# Reading a minibinder's interface with a tail protein

A phenylalanine on a helix of the target offers a binder a broad aromatic face, with a tyrosine on a strand close by and an arginine on a loop elsewhere in the site. The target is a tail protein, or possibly one domain of it, from Candidatus Peribacteria bacterium RIFCSPHIGHO2_01_FULL_51_9.

Target sequence: MPRLVSGIGEDFAYEATVTAGTAVAEGDVLDINGNVLQRATASSTIHTLAAVAAETISTTATKIRVIPIIGNETQIWEFDTANNTDSTERYENCILTDHDTLNNTDTTVTGSTGIFTILNFVGATGDKKVLGHFNRLQVTST

Starting minibinder, 88 residues: SDLSSSGTVTKKQYLHVMRNIPKQLREKFNKFQAKEFGLSLKEVDADKMSDAEIDALVEKINANKEVREVFLGFAVMVAQMDYAKKNQ

The predicted pose of the binder on its target:
Amino acid sequence: MPRLVSGIGEDFAYEATVTAGTAVAEGDVLDINGNVLQRATASSTIHTLAAVAAETISTTATKIRVIPIIGNETQIWEFDTANNTDSTERYENCILTDHDTLNNTDTTVTGSTGIFTILNFVGATGDKKVLGHFNRLQVTST
Amino acid sequence: SDLSSSGTVTKKQYLHVMRNIPKQLREKFNKFQAKEFGLSLKEVDADKMSDAEIDALVEKINANKEVREVFLGFAVMVAQMDYAKKNQ
Repeated sequence: MPRLVSGIGEDFAYEATVTAGTAVAEGDVLDINGNVLQRATASSTIHTLAAVAAETISTTATKIRVIPIIGNETQIWEFDTANNTDSTERYENCILTDHDTLNNTDTTVTGSTGIFTILNFVGATGDKKVLGHFNRLQVTST
Repeated sequence: SDLSSSGTVTKKQYLHVMRNIPKQLREKFNKFQAKEFGLSLKEVDADKMSDAEIDALVEKINANKEVREVFLGFAVMVAQMDYAKKNQ
């Protein structure tokens, strides 16, 4: 699951509205849909990824404390990968496998579709952990 | 990296973002600006500033990489809100 290890964090944590009926665990990546958050998916892009959950909530909650995704090196995150890591993945772009896991082996990811950049590795390849940052949509193009 | 040409904040963008991000984040960003620039909260509150004061604040944002990068993150958030509505 994503865990903030340095940069802009709790100073910008805020209470957001989450889609009713959503169970969210601390560290889940969240999409924005209008003014409301929902769990991210493998289809999520840099157009929609907005926050990381700062708490665990039940399906009856409609509010959640989150850390906003500022993007680029303003925040460095530890993140679980779906597969064993490989040194060739350094500086590569990834998409999600799920709301808390990177797809570190999808060779179809382009520079415009990647949501996260791997900067370094944590532990051995079997530990399936990286350090990196979320990518940022260029503001002038949206 | 050439962040100045691709990351320059305009007055129009500044106002659009400040009007549309969640109020809690706007308050936190204003505190952050006040701290980084040595200003009072009134001096960074877009609703209480003249046009000339807003021009001066945007110039300060552009001159401070840390503040500019945080602002651009919020600019993305506002763009994401618009994108989600359009593709509903």

Nothing here rests on binding measurements: every structure and every effect is a prediction.

The binder's helix 2 lies against target Phe12 and Tyr14, while its helix 4 runs from target Arg136 to His47 and Ile32. All mutations are in the binder. Each design is built on and compared with the baseline, the highest-ranking sequence so far.

## Helix 4 and the N-terminus

Met77, in helix 4, only grazes target Tyr14, Ala50 and Pro68. What does M77L do?

Result: The design ranks better and becomes the baseline. Leu77 lightly touches target Tyr14, Ile32 and Ala50, and binder Gln80 gains packing on Ala50. Leucine is less flexible than methionine and may settle more readily into this nonpolar patch.

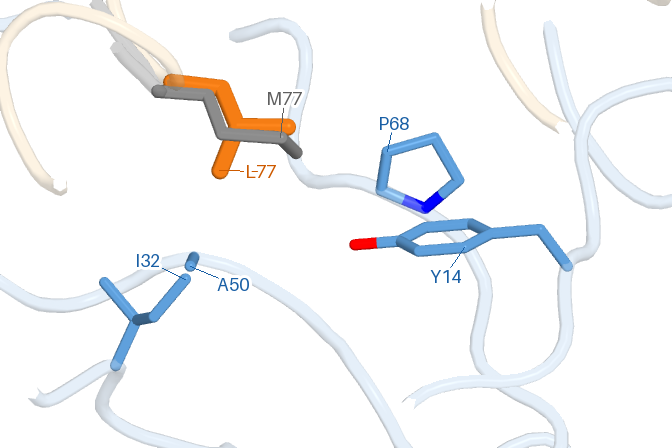
M77L beside target Tyr14, Ile32, Ala50 and Pro68, with the old side chain gray, the new one orange and target residues blue. The close-ups each come from a single predicted structure, whose polar contacts are dashed; a bond that most other predictions lack is treated as absent in the text.

Gln80, a turn further along, hydrogen-bonds to the backbone of target Ile46 and Leu49 and rests on His47, Thr48 and Ala50. How does Q80K fare?

Result: It ranks lower and is dropped. Lys80 keeps the Leu49 bond and lies against His47 and Leu49, but the Ile46 bond is gone, and several other contacts shift. Losing one of two backbone anchors is a plausible cost.

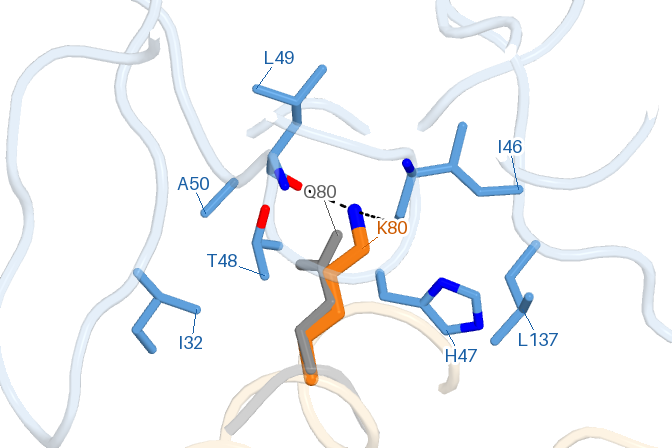
Q80K with target Ile32, Ile46 to Ala50, and Leu137.

Phe74, in helix 4, sits against target Phe12, Pro68 and Ile70. What follows from F74Q?

Result: The mutation is predicted to be deleterious and is not kept. Gln74 merely brushes Phe12. A polar amide is probably a poor substitute for a ring among three hydrophobic partners.

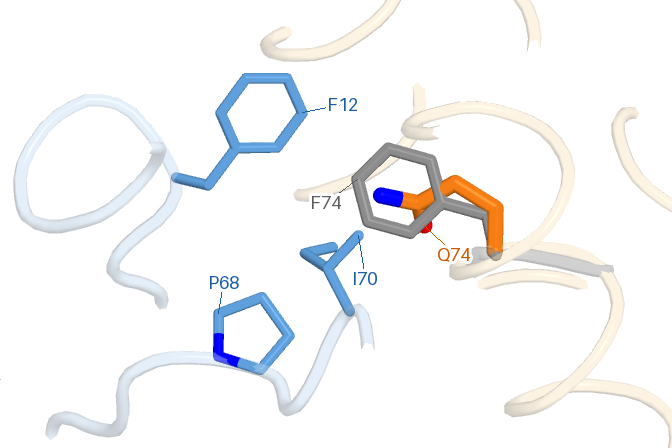
F74Q with target Phe12, Pro68 and Ile70.

Ser1, at the binder's tip, makes a glancing contact with target Ser141. Does S1E matter?

Result: The ranking is about the same, so the baseline stands. Glu1 finds no lasting partner, and the original contact seems to have offered little.

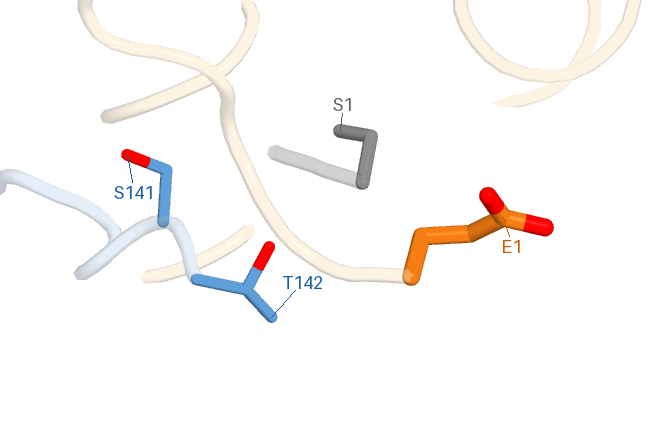
S1E near target Ser141 and Thr142.

## Positions 76 to 82 and the N-terminal loop

Val76, in helix 4, leans on target Arg136 and Leu137, while Gln80 holds the backbone of target Ile46 and Leu49. What happens when V76S and Q80K come together?

Result: The pair is expected to enhance affinity, and both mutations enter the baseline. Ser76 stays against Arg136 and hydrogen-bonds to the backbone of Leu137. Lys80 bonds to the Leu49 backbone and packs on His47, Leu49 and now Leu137.

Since Q80K alone ranks lower, V76S makes the difference when lysine is present. The small serine may both satisfy a backbone group and leave room for lysine to reach Leu137. Its effect alongside Gln80 is untested.

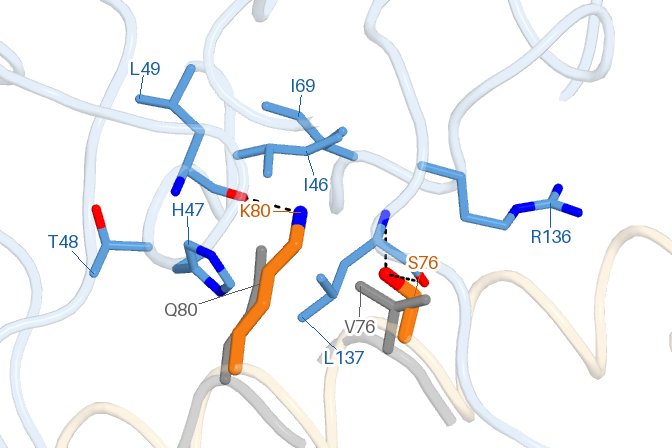
V76S and Q80K with target Ile46 to Leu49, Ile69, Arg136 and Leu137.

Ser4, in the N-terminal loop, has no persistent contact with the target. What is the effect of S4D?

Result: It is predicted to be neutral and is not adopted. Asp4 is equally detached, which probably explains why the charge matters little, although two helix 2 contacts lapse.

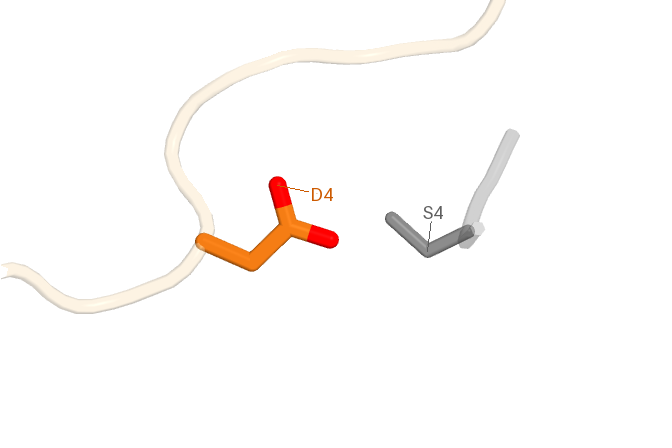
S4D, with the old binder laid onto the new pose and no target residue near enough to draw.

Leu77 now rests on target Ala50. How does L77A compare?

Result: It ranks far worse, and leucine stays. Ala77 makes no stable contact, and binder Lys28 loses its hydrogen bond to the backbone of target Asp11. A lone methyl group likely leaves a gap that leucine or methionine can fill.

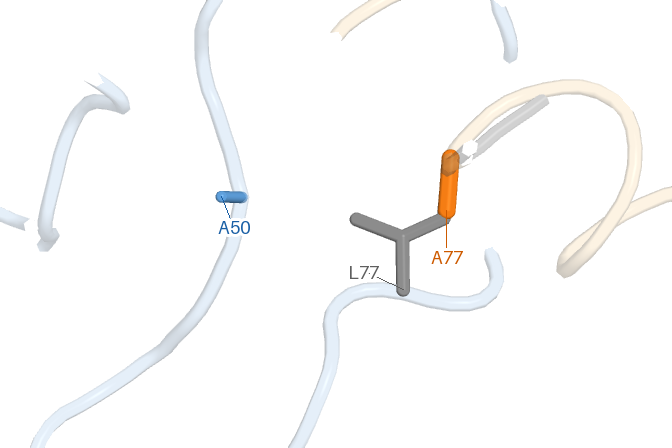
L77A with target Ala50.

Asp82 belongs to helix 4 but has no regular partner on the target. What does D82E bring?

Result: This design is superior by the score and becomes the baseline. Glu82 has no regular partner either, so contacts do not explain the gain. Glutamate generally suits helices better than aspartate and may steady the binder itself.

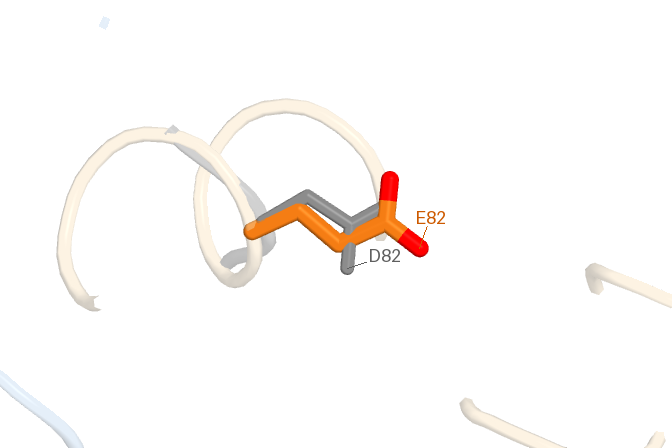
D82E, with no target residue near enough to draw.

## Helix 4 beside target Arg136

Glu69 holds target Arg136 through both a salt bridge and a hydrogen bond from its own backbone. What does E69Y do?

Result: It is expected to reduce affinity sharply and is discarded. Tyr69 retains the backbone bond and lies on target Thr74, but the salt bridge disappears, as does the contact between binder Lys80 and target Thr48. An uncharged ring apparently cannot replace the pairing of opposite charges.

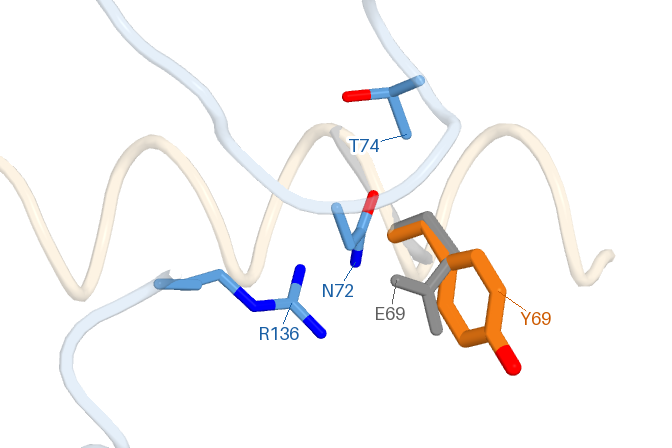
E69Y with target Asn72, Thr74 and Arg136.

Gly73 skims target Ile69, Ile70 and Arg136, and Leu77 meets target Ala50. How do G73Y and L77I fare together?

Result: The design ranks far lower and is set aside. Its pose is too uncertain for contacts to be assigned. Tyrosine may be too bulky where glycine lets the helix approach closely, or isoleucine's branching may fit badly; the two effects cannot be separated.

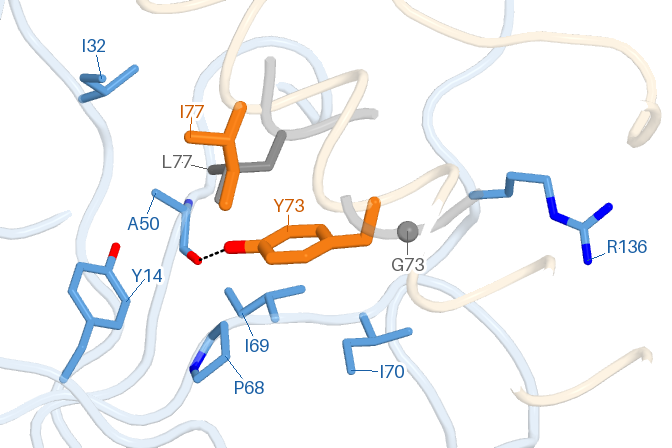
G73Y and L77I with target Tyr14, Ile32, Ala50, Pro68, Ile69, Ile70 and Arg136.

Gly73 still lies near target Ile70, and Ser76 bonds to the backbone of target Leu137. What about G73A with S76V?

Result: This pair is much inferior by the score, and neither mutation is kept. Ala73 packs on Ile70 and Val76 on Leu137, but the serine's hydrogen bond is lost. Binder Glu69 also loses its backbone bond to target Arg136, and binder Phe74 leaves Ile70.

Even a methyl group at 73 might displace the helix. However, the design also restores the Val76 and Lys80 combination that ranked lower earlier, so alanine cannot be singled out.

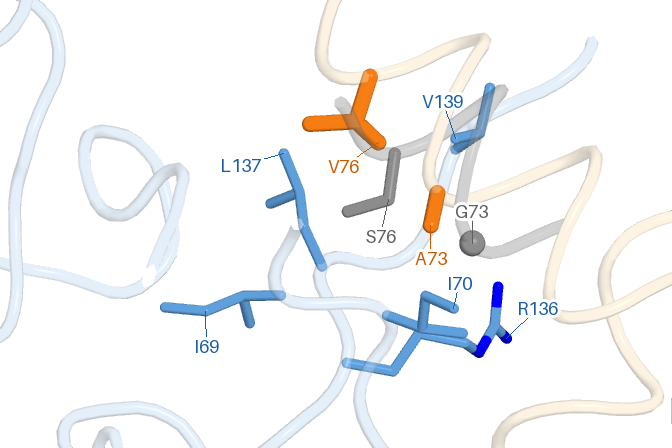
G73A and S76V with target Ile69, Ile70, Arg136, Leu137 and Val139.

## Around target Phe12, Tyr14 and His47

Leu25, in helix 2, contacts target Tyr14 and Pro68, while Tyr83, in helix 4, covers target His47 and Thr48. What comes of L25M with Y83F?

Result: The combination is predicted to be strongly deleterious, and the baseline holds. Met25 keeps only Tyr14, and Phe83 has no sustained contact. Binder Pro22, Gln24 and Lys80 each lose a contact too. Leucine's shape, tyrosine's hydroxyl beside two polar residues, or both may be responsible.

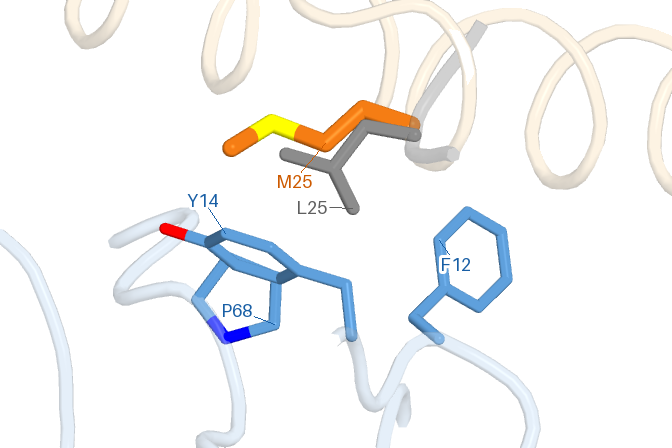
L25M with target Phe12, Tyr14 and Pro68.

Gln24, in helix 2, lies along target Tyr14 and Glu15 and hydrogen-bonds to the Glu15 backbone. How does Q24N rank?

Result: It ranks worse, so glutamine remains. Asn24 touches Tyr14 but loses Glu15 altogether. With one fewer methylene, the amide probably falls short of the strand's backbone.

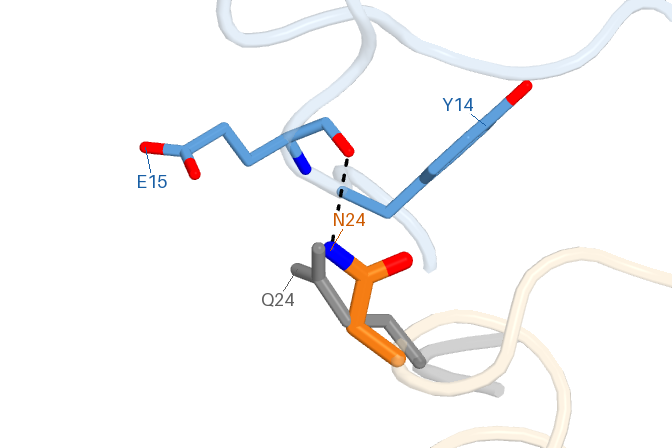
Q24N with target Tyr14 and Glu15.

Phe74 at this point packs against target Phe12 and Ile70. What does F74W change?

Result: The mutation is expected to reduce affinity and is not carried forward. Trp74 keeps both partners and adds target Pro68, so the contacts alone do not account for the decline. Taken with F74Q, this suggests a hydrophobic space that fits phenylalanine more comfortably than a larger ring.

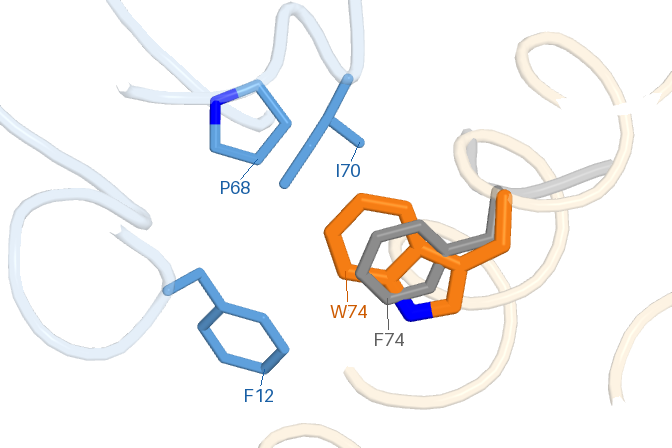
F74W with target Phe12, Pro68 and Ile70.

## The N-terminal loop and the two contact helices

Leu3, in the N-terminal loop, has no lasting hold on the target. Does L3F make a difference?

Result: The design ranks about level with the baseline, which is retained. Phe3 forms a hydrogen bond from its backbone to target Ser141, but such a bond from a presumably mobile end may be worth little.

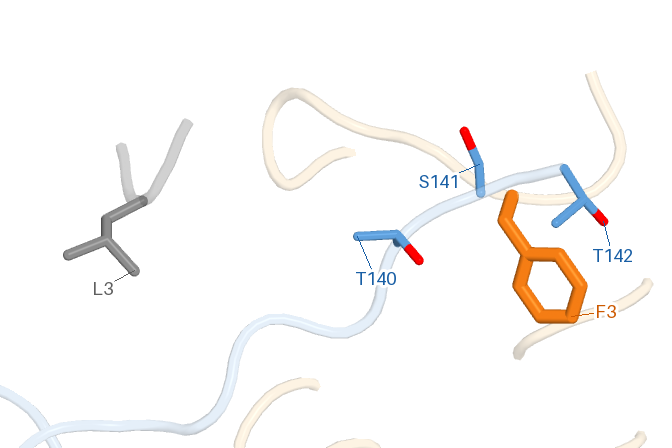
L3F near target Thr140, Ser141 and Thr142, with the old binder laid onto the new pose.

Glu69 still makes its salt bridge and backbone bond with target Arg136. What is the outcome of E69I?

Result: It ranks far worse and is discarded. Ile69 lies against target Glu73 and Thr74 and loses both links to Arg136. Tyrosine and isoleucine each remove the charge and each fare badly, which points to the salt bridge as the important feature.

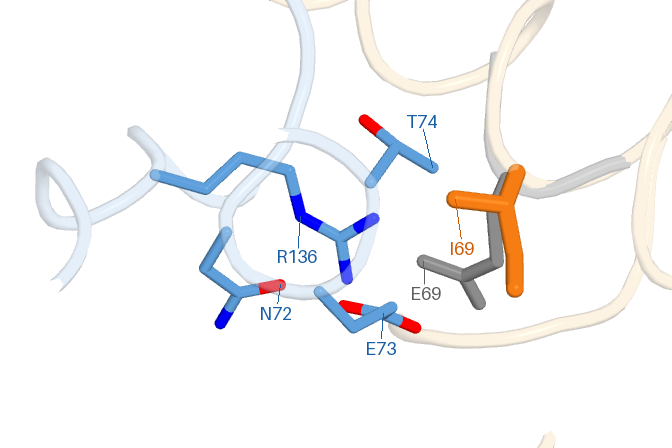
E69I with target Asn72, Glu73, Thr74 and Arg136.

Leu25 rests on target Tyr14 and Pro68, and Ser76 touches target Arg136 while bonding to the Leu137 backbone. How do L25F and S76D do together?

Result: A large loss of affinity is predicted, and both are dropped. Phe25 and Asp76 preserve those contacts, yet binder Pro22, Gln24 and Val70 lose packing on target Tyr14, Glu15 and Phe12, respectively. The larger ring may nudge its neighbors away, or aspartate may be costly to bury; neither is tested alone.

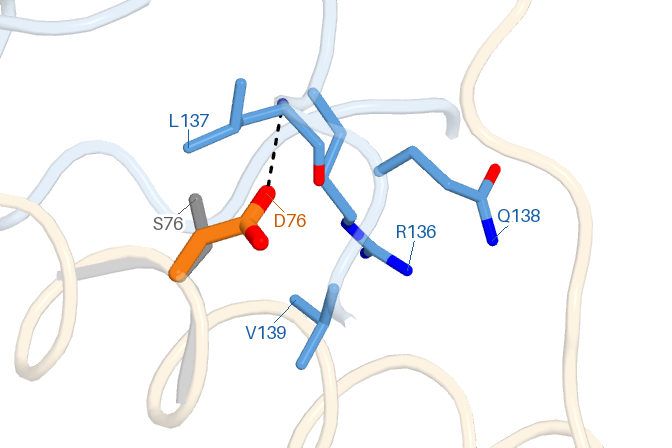
S76D with target Arg136, Leu137, Gln138 and Val139.

## The final design and what the target wants

The best design carries V76S, M77L, Q80K and D82E. It ranks far better than the starting sequence, and its interface is predicted with confidence.

Final sequence: SDLSSSGTVTKKQYLHVMRNIPKQLREKFNKFQAKEFGLSLKEVDADKMSDAEIDALVEKINANKEVREVFLGFASLVAKMEYAKKNQ

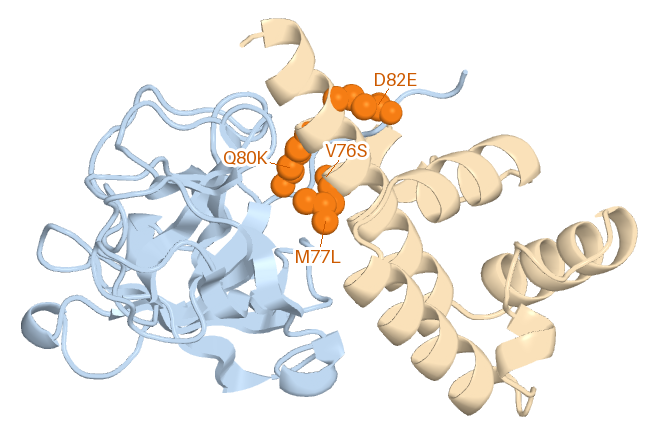
The whole final complex, with the target pale blue, the binder pale orange and side chains that differ from the start as orange spheres.

The predictions favor a negative charge at binder position 69 to meet target Arg136, and phenylalanine at 74, which joins binder Phe32 and Val70 against target Phe12. They favor leucine at 77 over target Ala50, and glutamine at 24 to reach the backbone of target Glu15. Lysine at 80 is favored only in company with the small, hydrogen-bonding serine at 76. Glutamate at 82 appears to help indirectly.

Binder Gly73, Leu25 and Tyr83 look worth keeping, though the evidence comes only from paired mutations. The changes tried in the N-terminal loop make little predicted difference.

The predictions argue against removing the charge at 69, shortening the side chains at 24 or 77, and making 74 either polar or larger. Extra packing alone is no guarantee: this target appears to prefer side chains of the right size that preserve its salt bridge and backbone hydrogen bonds.